Designing a minibinder against a lumazine-binding protein

An isoleucine sits in a loop of this lumazine-binding protein from Pseudomonadota, offering a greasy side chain among mostly polar neighbors. Our starting design, an 84-residue minibinder, lays its third and fourth helices across that loop, a second loop and a nearby helix. All structures and changes in binding described here are computed predictions, with no measurement to confirm them.

The target sequence is: MTKNLKTVPTYDYQDVVATVQKYVDGIRIGSAETCAEAFHEQAVYFGVADGEVSGGGVQTFYDFLRQNGKAPDVVAQIDVLAITPTTAVVRVDLENDSIGADYNDYVTLLKVGGVWKVIAKVYHQFGN

The starting binder is: SLFDYLAKFFTEEILEAMTDEELKELQEALKEMLRAAIKLGKENPEDAEFYREMKAFLKSVIQKVARIRFARLLSGSSSSSSNN

Modelled complex:
């Protein structure tokens, strides 16, 4: 039986955005711990940077944060592209990370135990 | 321009000859200069082209330094490759 019911409450959109905002905040302050609040411990990331594929488990991203420090001038726009009761796809348009680089990210989230977590990040790093 | 000239002193070859400590100190200094250039560019829109060029130069060198440092970090750590 099909009904025209709202399948995803507004609070889920807000929680997804808040989760991705933790990722951005972690970049801004150079905190792997803050980013880890947003990422699943088994999350992966992949992208092309300087002509090479970079990626693996999220720990490598935390190593990058620890090595490169804070990004006090970071600016980000977070847009939810798709959402279901348990999944989301979010685009992050990010400028001025800890190395002055700019990115477009596609992040995929899963709702695990009532909590939204990033499970994958696919990114394009823009050149200078 | 001034920044095209200065870039000749921050080639990959020159940077790759530096120690990890020297690269760390250089990156920290360049990031402070970039932060200042961003602030000054906002405060002085009449000089926007100069600050745009300065920011581009600083970002380019910072990114070169960061790539070298990260490559050294990854090649020097056998335990951090446990996920492979």

That isoleucine is the target's Ile99. Every swap is in the binder, and each mutant is compared with the current lead, initially the starting design.

What do R35H and I62T do together? In helix 3, the binder's Arg35 rests on target Pro72, near the like charge of target Lys70; in helix 4, Ile62 touches target Ile99. Predicted affinity is much lower. The mutant cannot be placed reliably on the target, so its contacts offer no explanation.

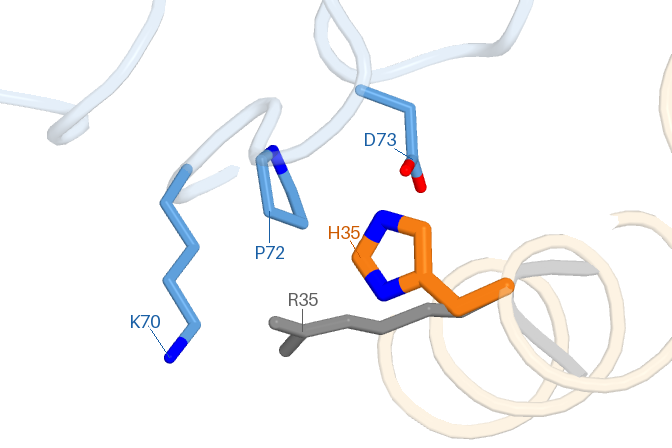
R35H overlaid on the starting pose near target Lys70, Pro72 and Asp73, with the old side chain gray, the new one orange and target residues blue. Only one of the repeated predictions is pictured each time, with dashes for its possible hydrogen bonds; some don't hold up in repeat predictions, and the text doesn't count them.

How about reversing charges with R35E and R69E? Besides Arg35, this replaces the binder's Arg69, which lies against target Gln67 and hydrogen-bonds to its backbone. The pair is predicted to be strongly deleterious, with an uncertain binding mode. Glutamate cannot donate that bond, which may contribute.

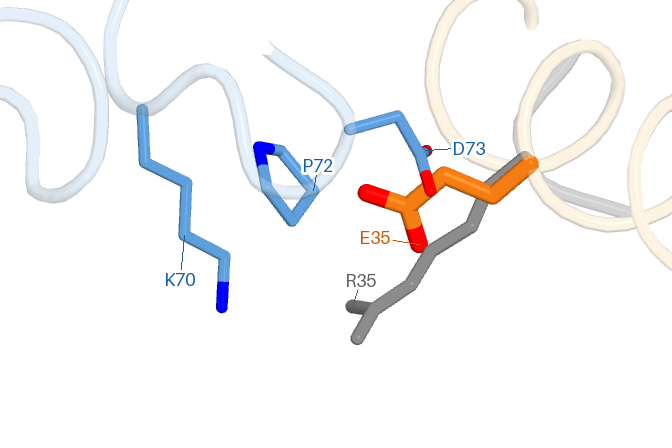
R35E overlaid on the starting pose near target Lys70, Pro72 and Asp73.

Can shorter side chains serve, with Q63T and R69S? The binder's Gln63 hydrogen-bonds to the backbone of target Ile99 and Gly100, while Arg69 holds target Gln67. Predicted affinity falls sharply, and no dependable pose emerges. Threonine and serine may lack the reach.

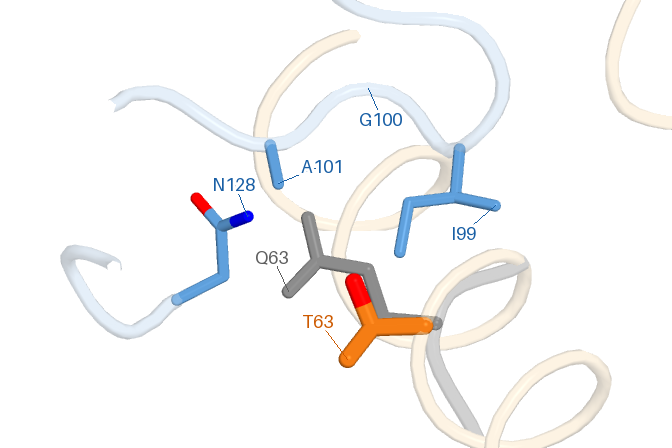
Q63T overlaid on the starting pose near target Ile99, Gly100, Ala101 and Asn128.

What if two arginines turn hydrophobic, with R35M and R67I? The binder's Arg35 leans on target Pro72, and its Arg67 forms a salt bridge with target Asp50. This is predicted to be highly deleterious. Isoleucine cannot form that bridge, but with the pose unresolved, the cause stays open.

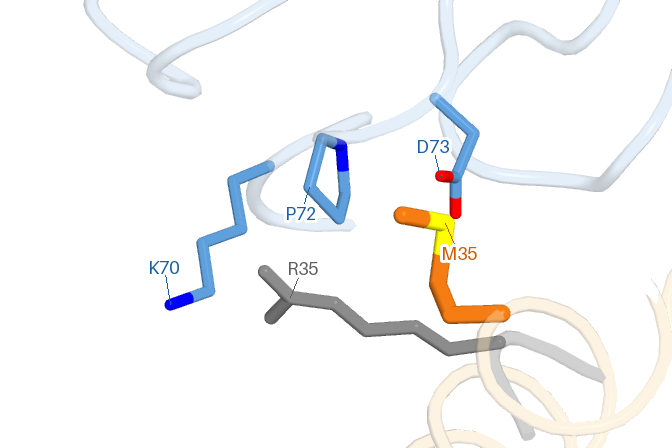
R35M overlaid on the starting pose near target Lys70, Pro72 and Asp73.

Is there room for K31H with R67E? The binder's Lys31 hydrogen-bonds to the backbone of target Asn68, Lys70 and Ser98, and Arg67 pairs with target Asp50. Predicted affinity is far lower, and the placement is doubtful. Histidine is probably a poor substitute for lysine's long, flexible donor, and glutamate could repel the aspartate.

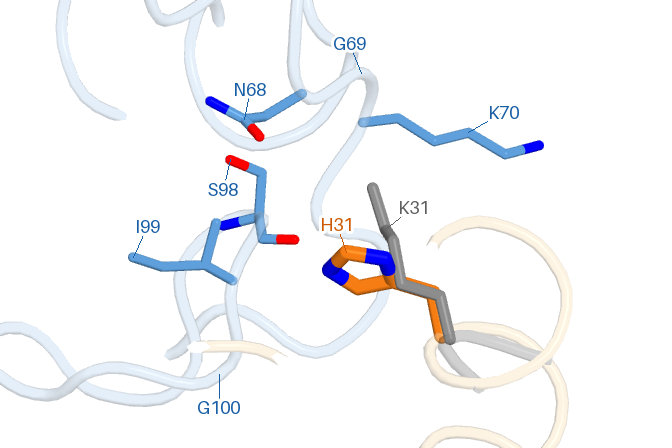
K31H overlaid on the starting pose near target Asn68, Lys70 and Ser98.

What about the conservative swaps I62M and L73I? The binder's Ile62 touches target Ile99, and Leu73 touches target Gln67. Mild as they look, together they are predicted to be strongly deleterious. Shape may matter here, though there is no trustworthy pose to check.

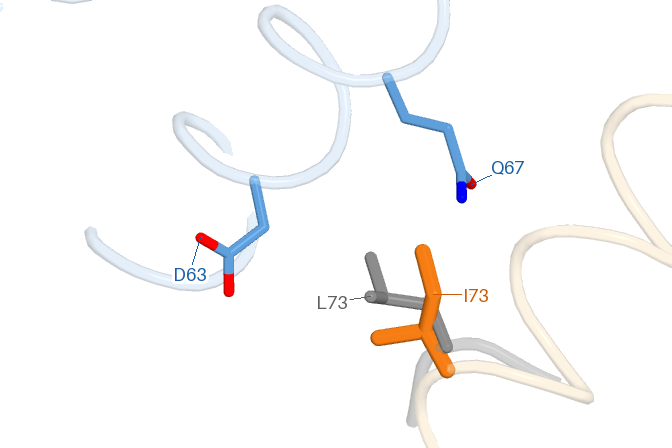
L73I overlaid on the starting pose near target Asp63 and Gln67.

How does helix 4 take F70K and S77D? The binder's Phe70 covers Thr60, Asp63 and Phe64 on the target helix, while Ser77 has no lasting contact. Predicted affinity drops steeply. The complex is uncertain, but lysine would plausibly cover that patch less well than a ring.

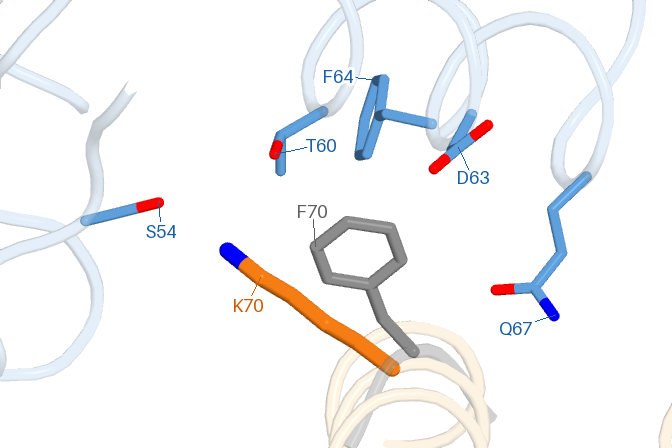
F70K overlaid on the starting pose near target Thr60, Asp63 and Phe64.

What happens when Q63V accompanies R69S? The binder's Gln63 and Arg69 both hydrogen-bond to target backbone, at the Ile99 loop and Gln67 respectively. A much lower affinity is predicted, again without a reliable pose. Valine's side chain cannot hydrogen-bond, although R69S, shared with the Q63T mutant, could explain both results.

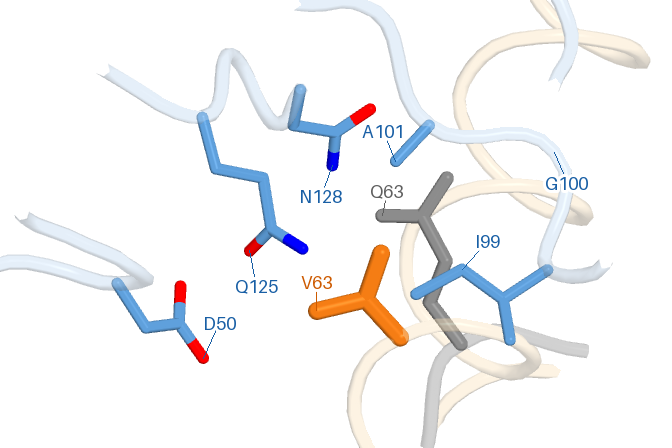
Q63V with target residues including Ile99, Gly100 and Ala101.

What comes of Q27F and A36D in helix 3? The binder's Gln27 hydrogen-bonds to target Asn68, and Ala36 has no stable contact. The pair is predicted to be strongly beneficial and becomes the current lead. Phe27 lies against target Asn68 and Ile99, while Asp36 stays off the interface. The binder's Arg69 gains a backbone hydrogen bond to target Gln67 as Phe70 loses one, and the salt bridge to target Asp50 disappears. Covering Ile99 with a ring is the likeliest source of the gain, though neither swap is tested alone.

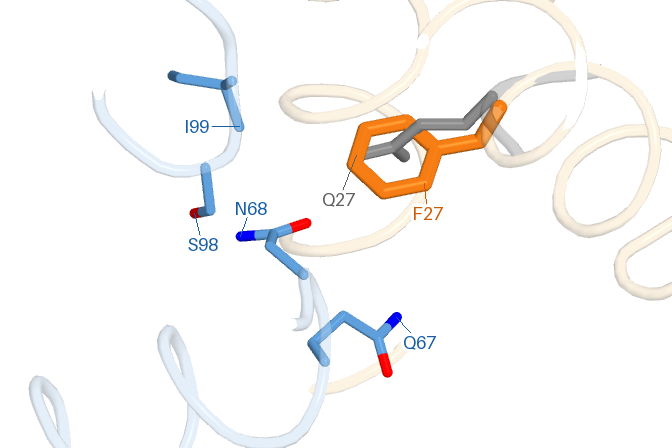
Q27F with target Gln67, Asn68, Ser98 and Ile99.

Does this lead accept F70R with S77D? Its Phe70 still covers target Thr60, Asp63 and Phe64, and Ser77 remains free. Predicted affinity is lower. Arg70 hydrogen-bonds to the backbone of target Thr60, which apparently does not repay the lost packing.

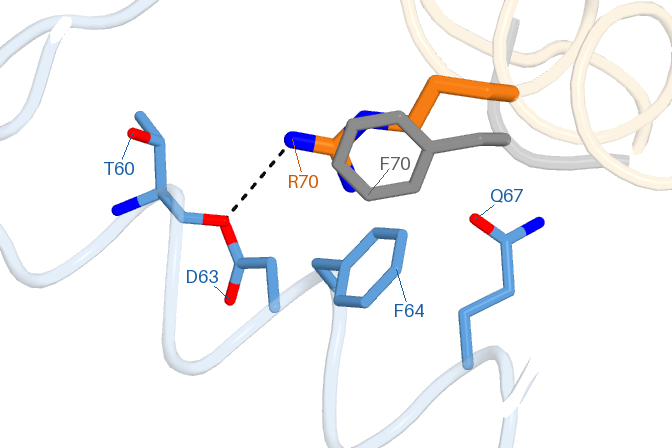
F70R with target Thr60, Asp63, Phe64 and Gln67.

And I62T with F70R? These replace the binder's hydrophobic contacts with target Ile99 and the target helix. The combination is predicted to be deleterious. Thr62 still touches Ile99, but Arg70 keeps only target Phe64, and the binder's Gln63 loses its bond to the Ile99 backbone. Either loss could contribute.

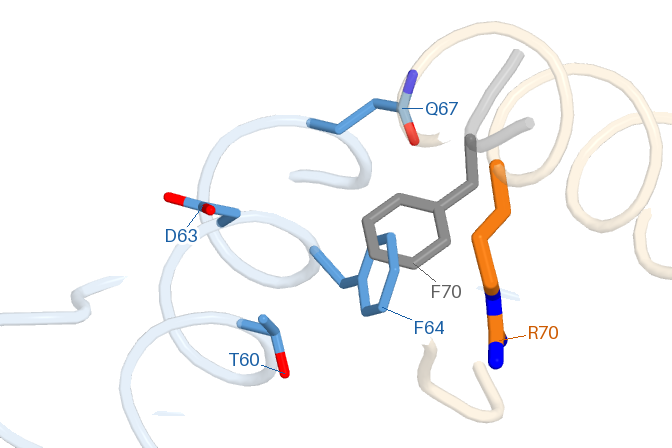
F70R beside target Thr60, Asp63, Phe64 and Gln67.

What if F70R comes with S79T? The binder's Ser79, unlike Phe70 on the target helix, has no regular partner. The mutant has lower predicted affinity. Arg70 only grazes target Gln67, and the binder's Leu73 loses contact with it, suggesting that this end of helix 4 loosens.

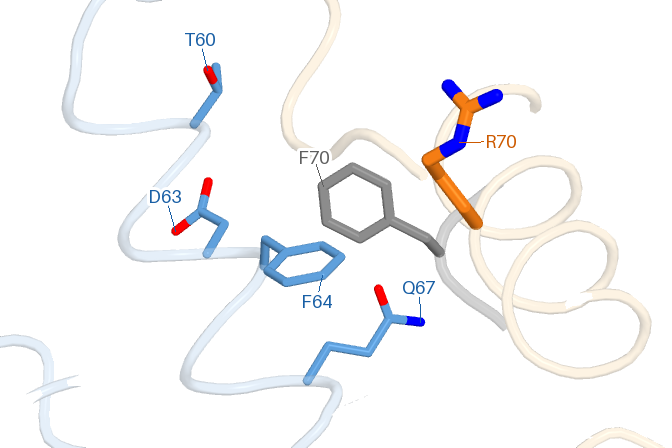
F70R near target Thr60, Asp63, Phe64 and Gln67.

How do R67K and F70R fare? In this lead, the binder's Arg67 has no steady partner, while Phe70 sits on the target helix. These swaps are predicted to be deleterious. Lys67 finds no partner either, Arg70 just brushes target Gln67, and Leu73 again lets go, which points toward the missing ring.

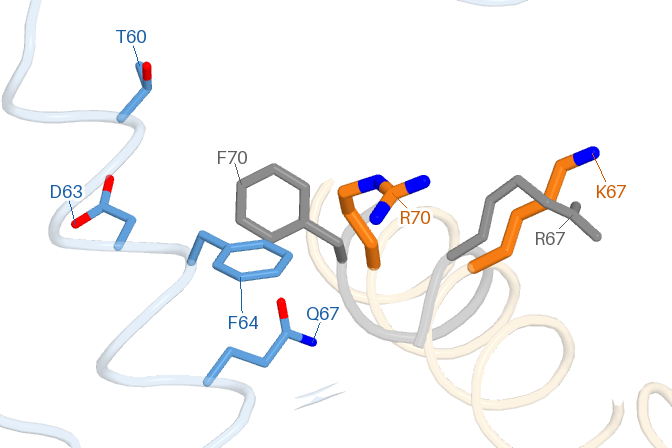
F70R and R67K with target Thr60, Asp63, Phe64 and Gln67.

Can two binder leucines change, with L34F and L73M? Leu34 skims target Gly100, and Leu73 rests on target Gln67. Predicted affinity is much lower. Phe34 lightly meets target Asn96, and Met73 touches target Asp63 as well as Gln67. These contacts do not explain so large a drop.

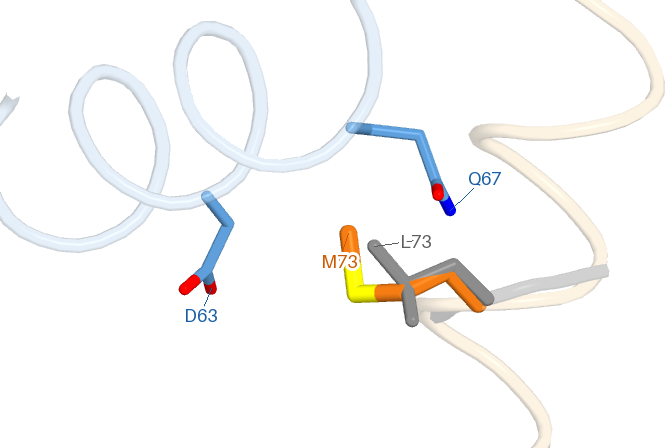
L73M with target Asp63 and Gln67.

What about I62T with I68V? The binder's Ile62 touches target Ile99, while Ile68 makes no sustained contact. The pair is predicted to be roughly neutral, and the lead stays. Thr62 keeps the Ile99 contact, perhaps because threonine is branched like isoleucine, though the binder's Gln63 again loses its bond there. This suggests F70R drove the loss when paired with I62T.

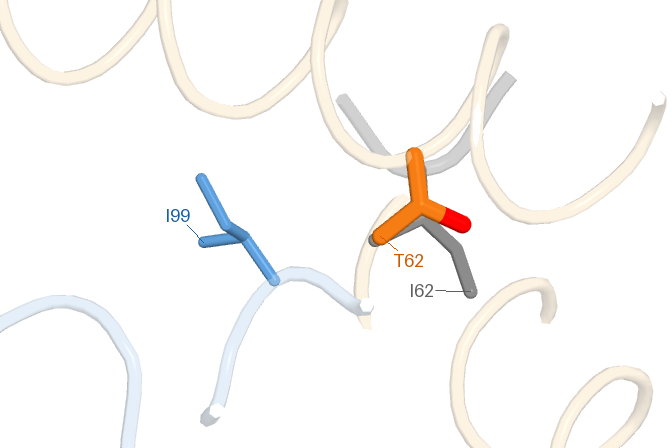
I62T with target Ile99.

What do F10Y and R35H bring? The binder's Phe10 lies in a loop with no steady target contact, and Arg35 sits on target Pro72, near target Lys70. Predicted affinity is higher, making this the current lead. His35 keeps Pro72 and adds a hydrogen bond to target Asp73, while Tyr10 stays clear. The new bond and reduced charge repulsion may explain the gain. R35H also appeared in a much poorer mutant of the starting design, so any benefit seems to depend on context.

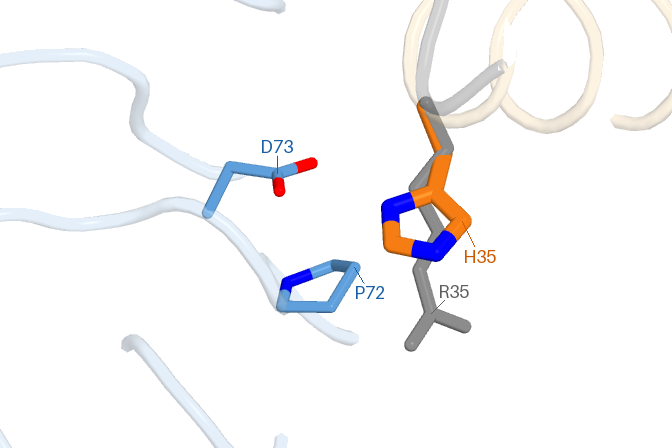
R35H with target Pro72 and Asp73.

How does this lead respond to F70R and S78D? Its Phe70 covers the same helical patch, and Ser78 has no lasting contact. The change is predicted to be deleterious. Arg70 only skims the patch, probably fitting it less closely than the ring, and Asp78 finds no partner.

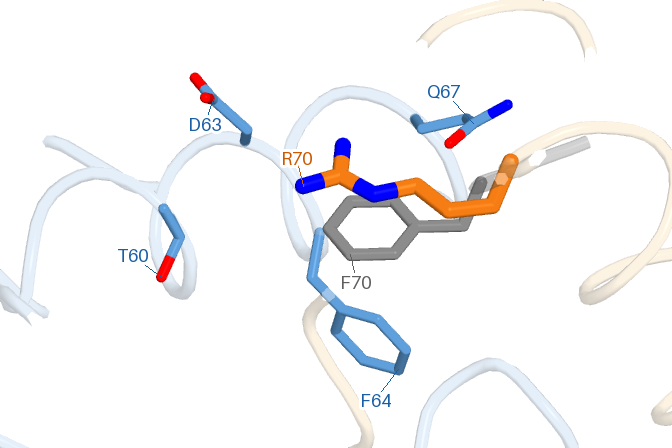
F70R alongside target Thr60, Asp63, Phe64 and Gln67.

What about F70R with S81D? The binder's Ser81 is also unengaged, while Phe70 lies on the target helix. Predicted affinity goes down. Arg70 makes only glancing contact, and the binder's Arg69 loses its packing and side-chain hydrogen bond with target Gln67, so the disturbance seems to spread.

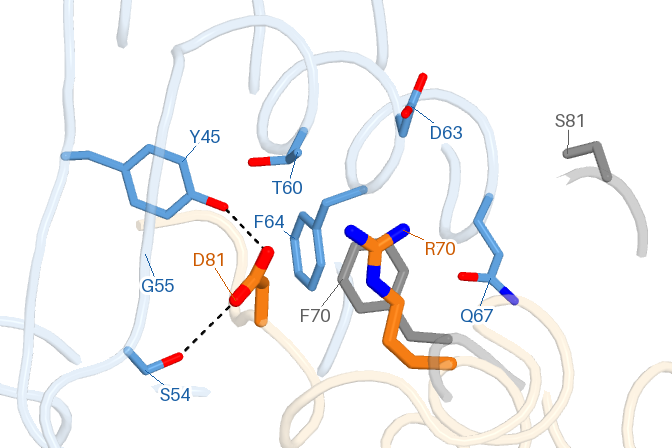
F70R and S81D with target residues including Thr60, Asp63, Phe64 and Gln67.

The best design carries F10Y, Q27F, R35H and A36D, with a confidently modelled interface and much higher predicted affinity than the start.

Its sequence is: SLFDYLAKFYTEEILEAMTDEELKELFEALKEMLHDAIKLGKENPEDAEFYREMKAFLKSVIQKVARIRFARLLSGSSSSSSNN

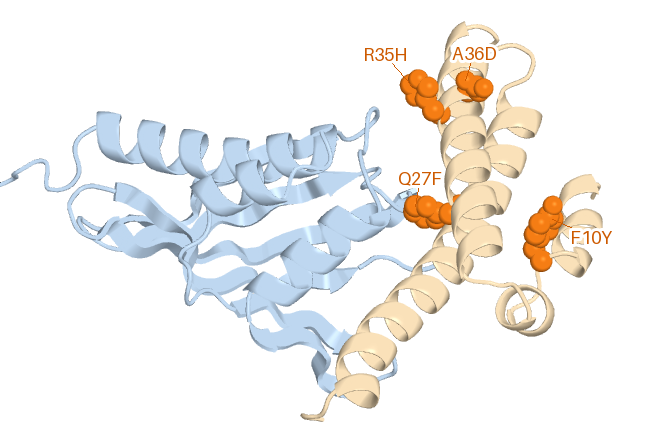
The final complex, with the target pale blue, the binder pale orange and changed side chains as orange spheres.

So what does this target want? The predictions favor hydrophobic cover for its Ile99, supplied by the binder's Phe27, Ile62 and Ala66, with threonine tolerated at 62 in one setting. They favor an aromatic ring at binder position 70 against target Thr60, Asp63 and Phe64, and leucine at 73 against target Gln67. Long hydrogen-bond donors, the binder's Lys31, Gln63 and Arg69, reach the target's backbone, while Lys59 bonds to target Asn96. With Phe27 present, histidine at 35 appears to suit target Pro72 and Asp73.

The pattern most consistently disfavored is a positive side chain at binder position 70. Shortening the long donors or replacing Leu73 also accompanies large predicted losses, whereas the salt bridge to target Asp50 looks dispensable in the later designs. Because every mutant carries two swaps, these preferences for individual positions remain inferences.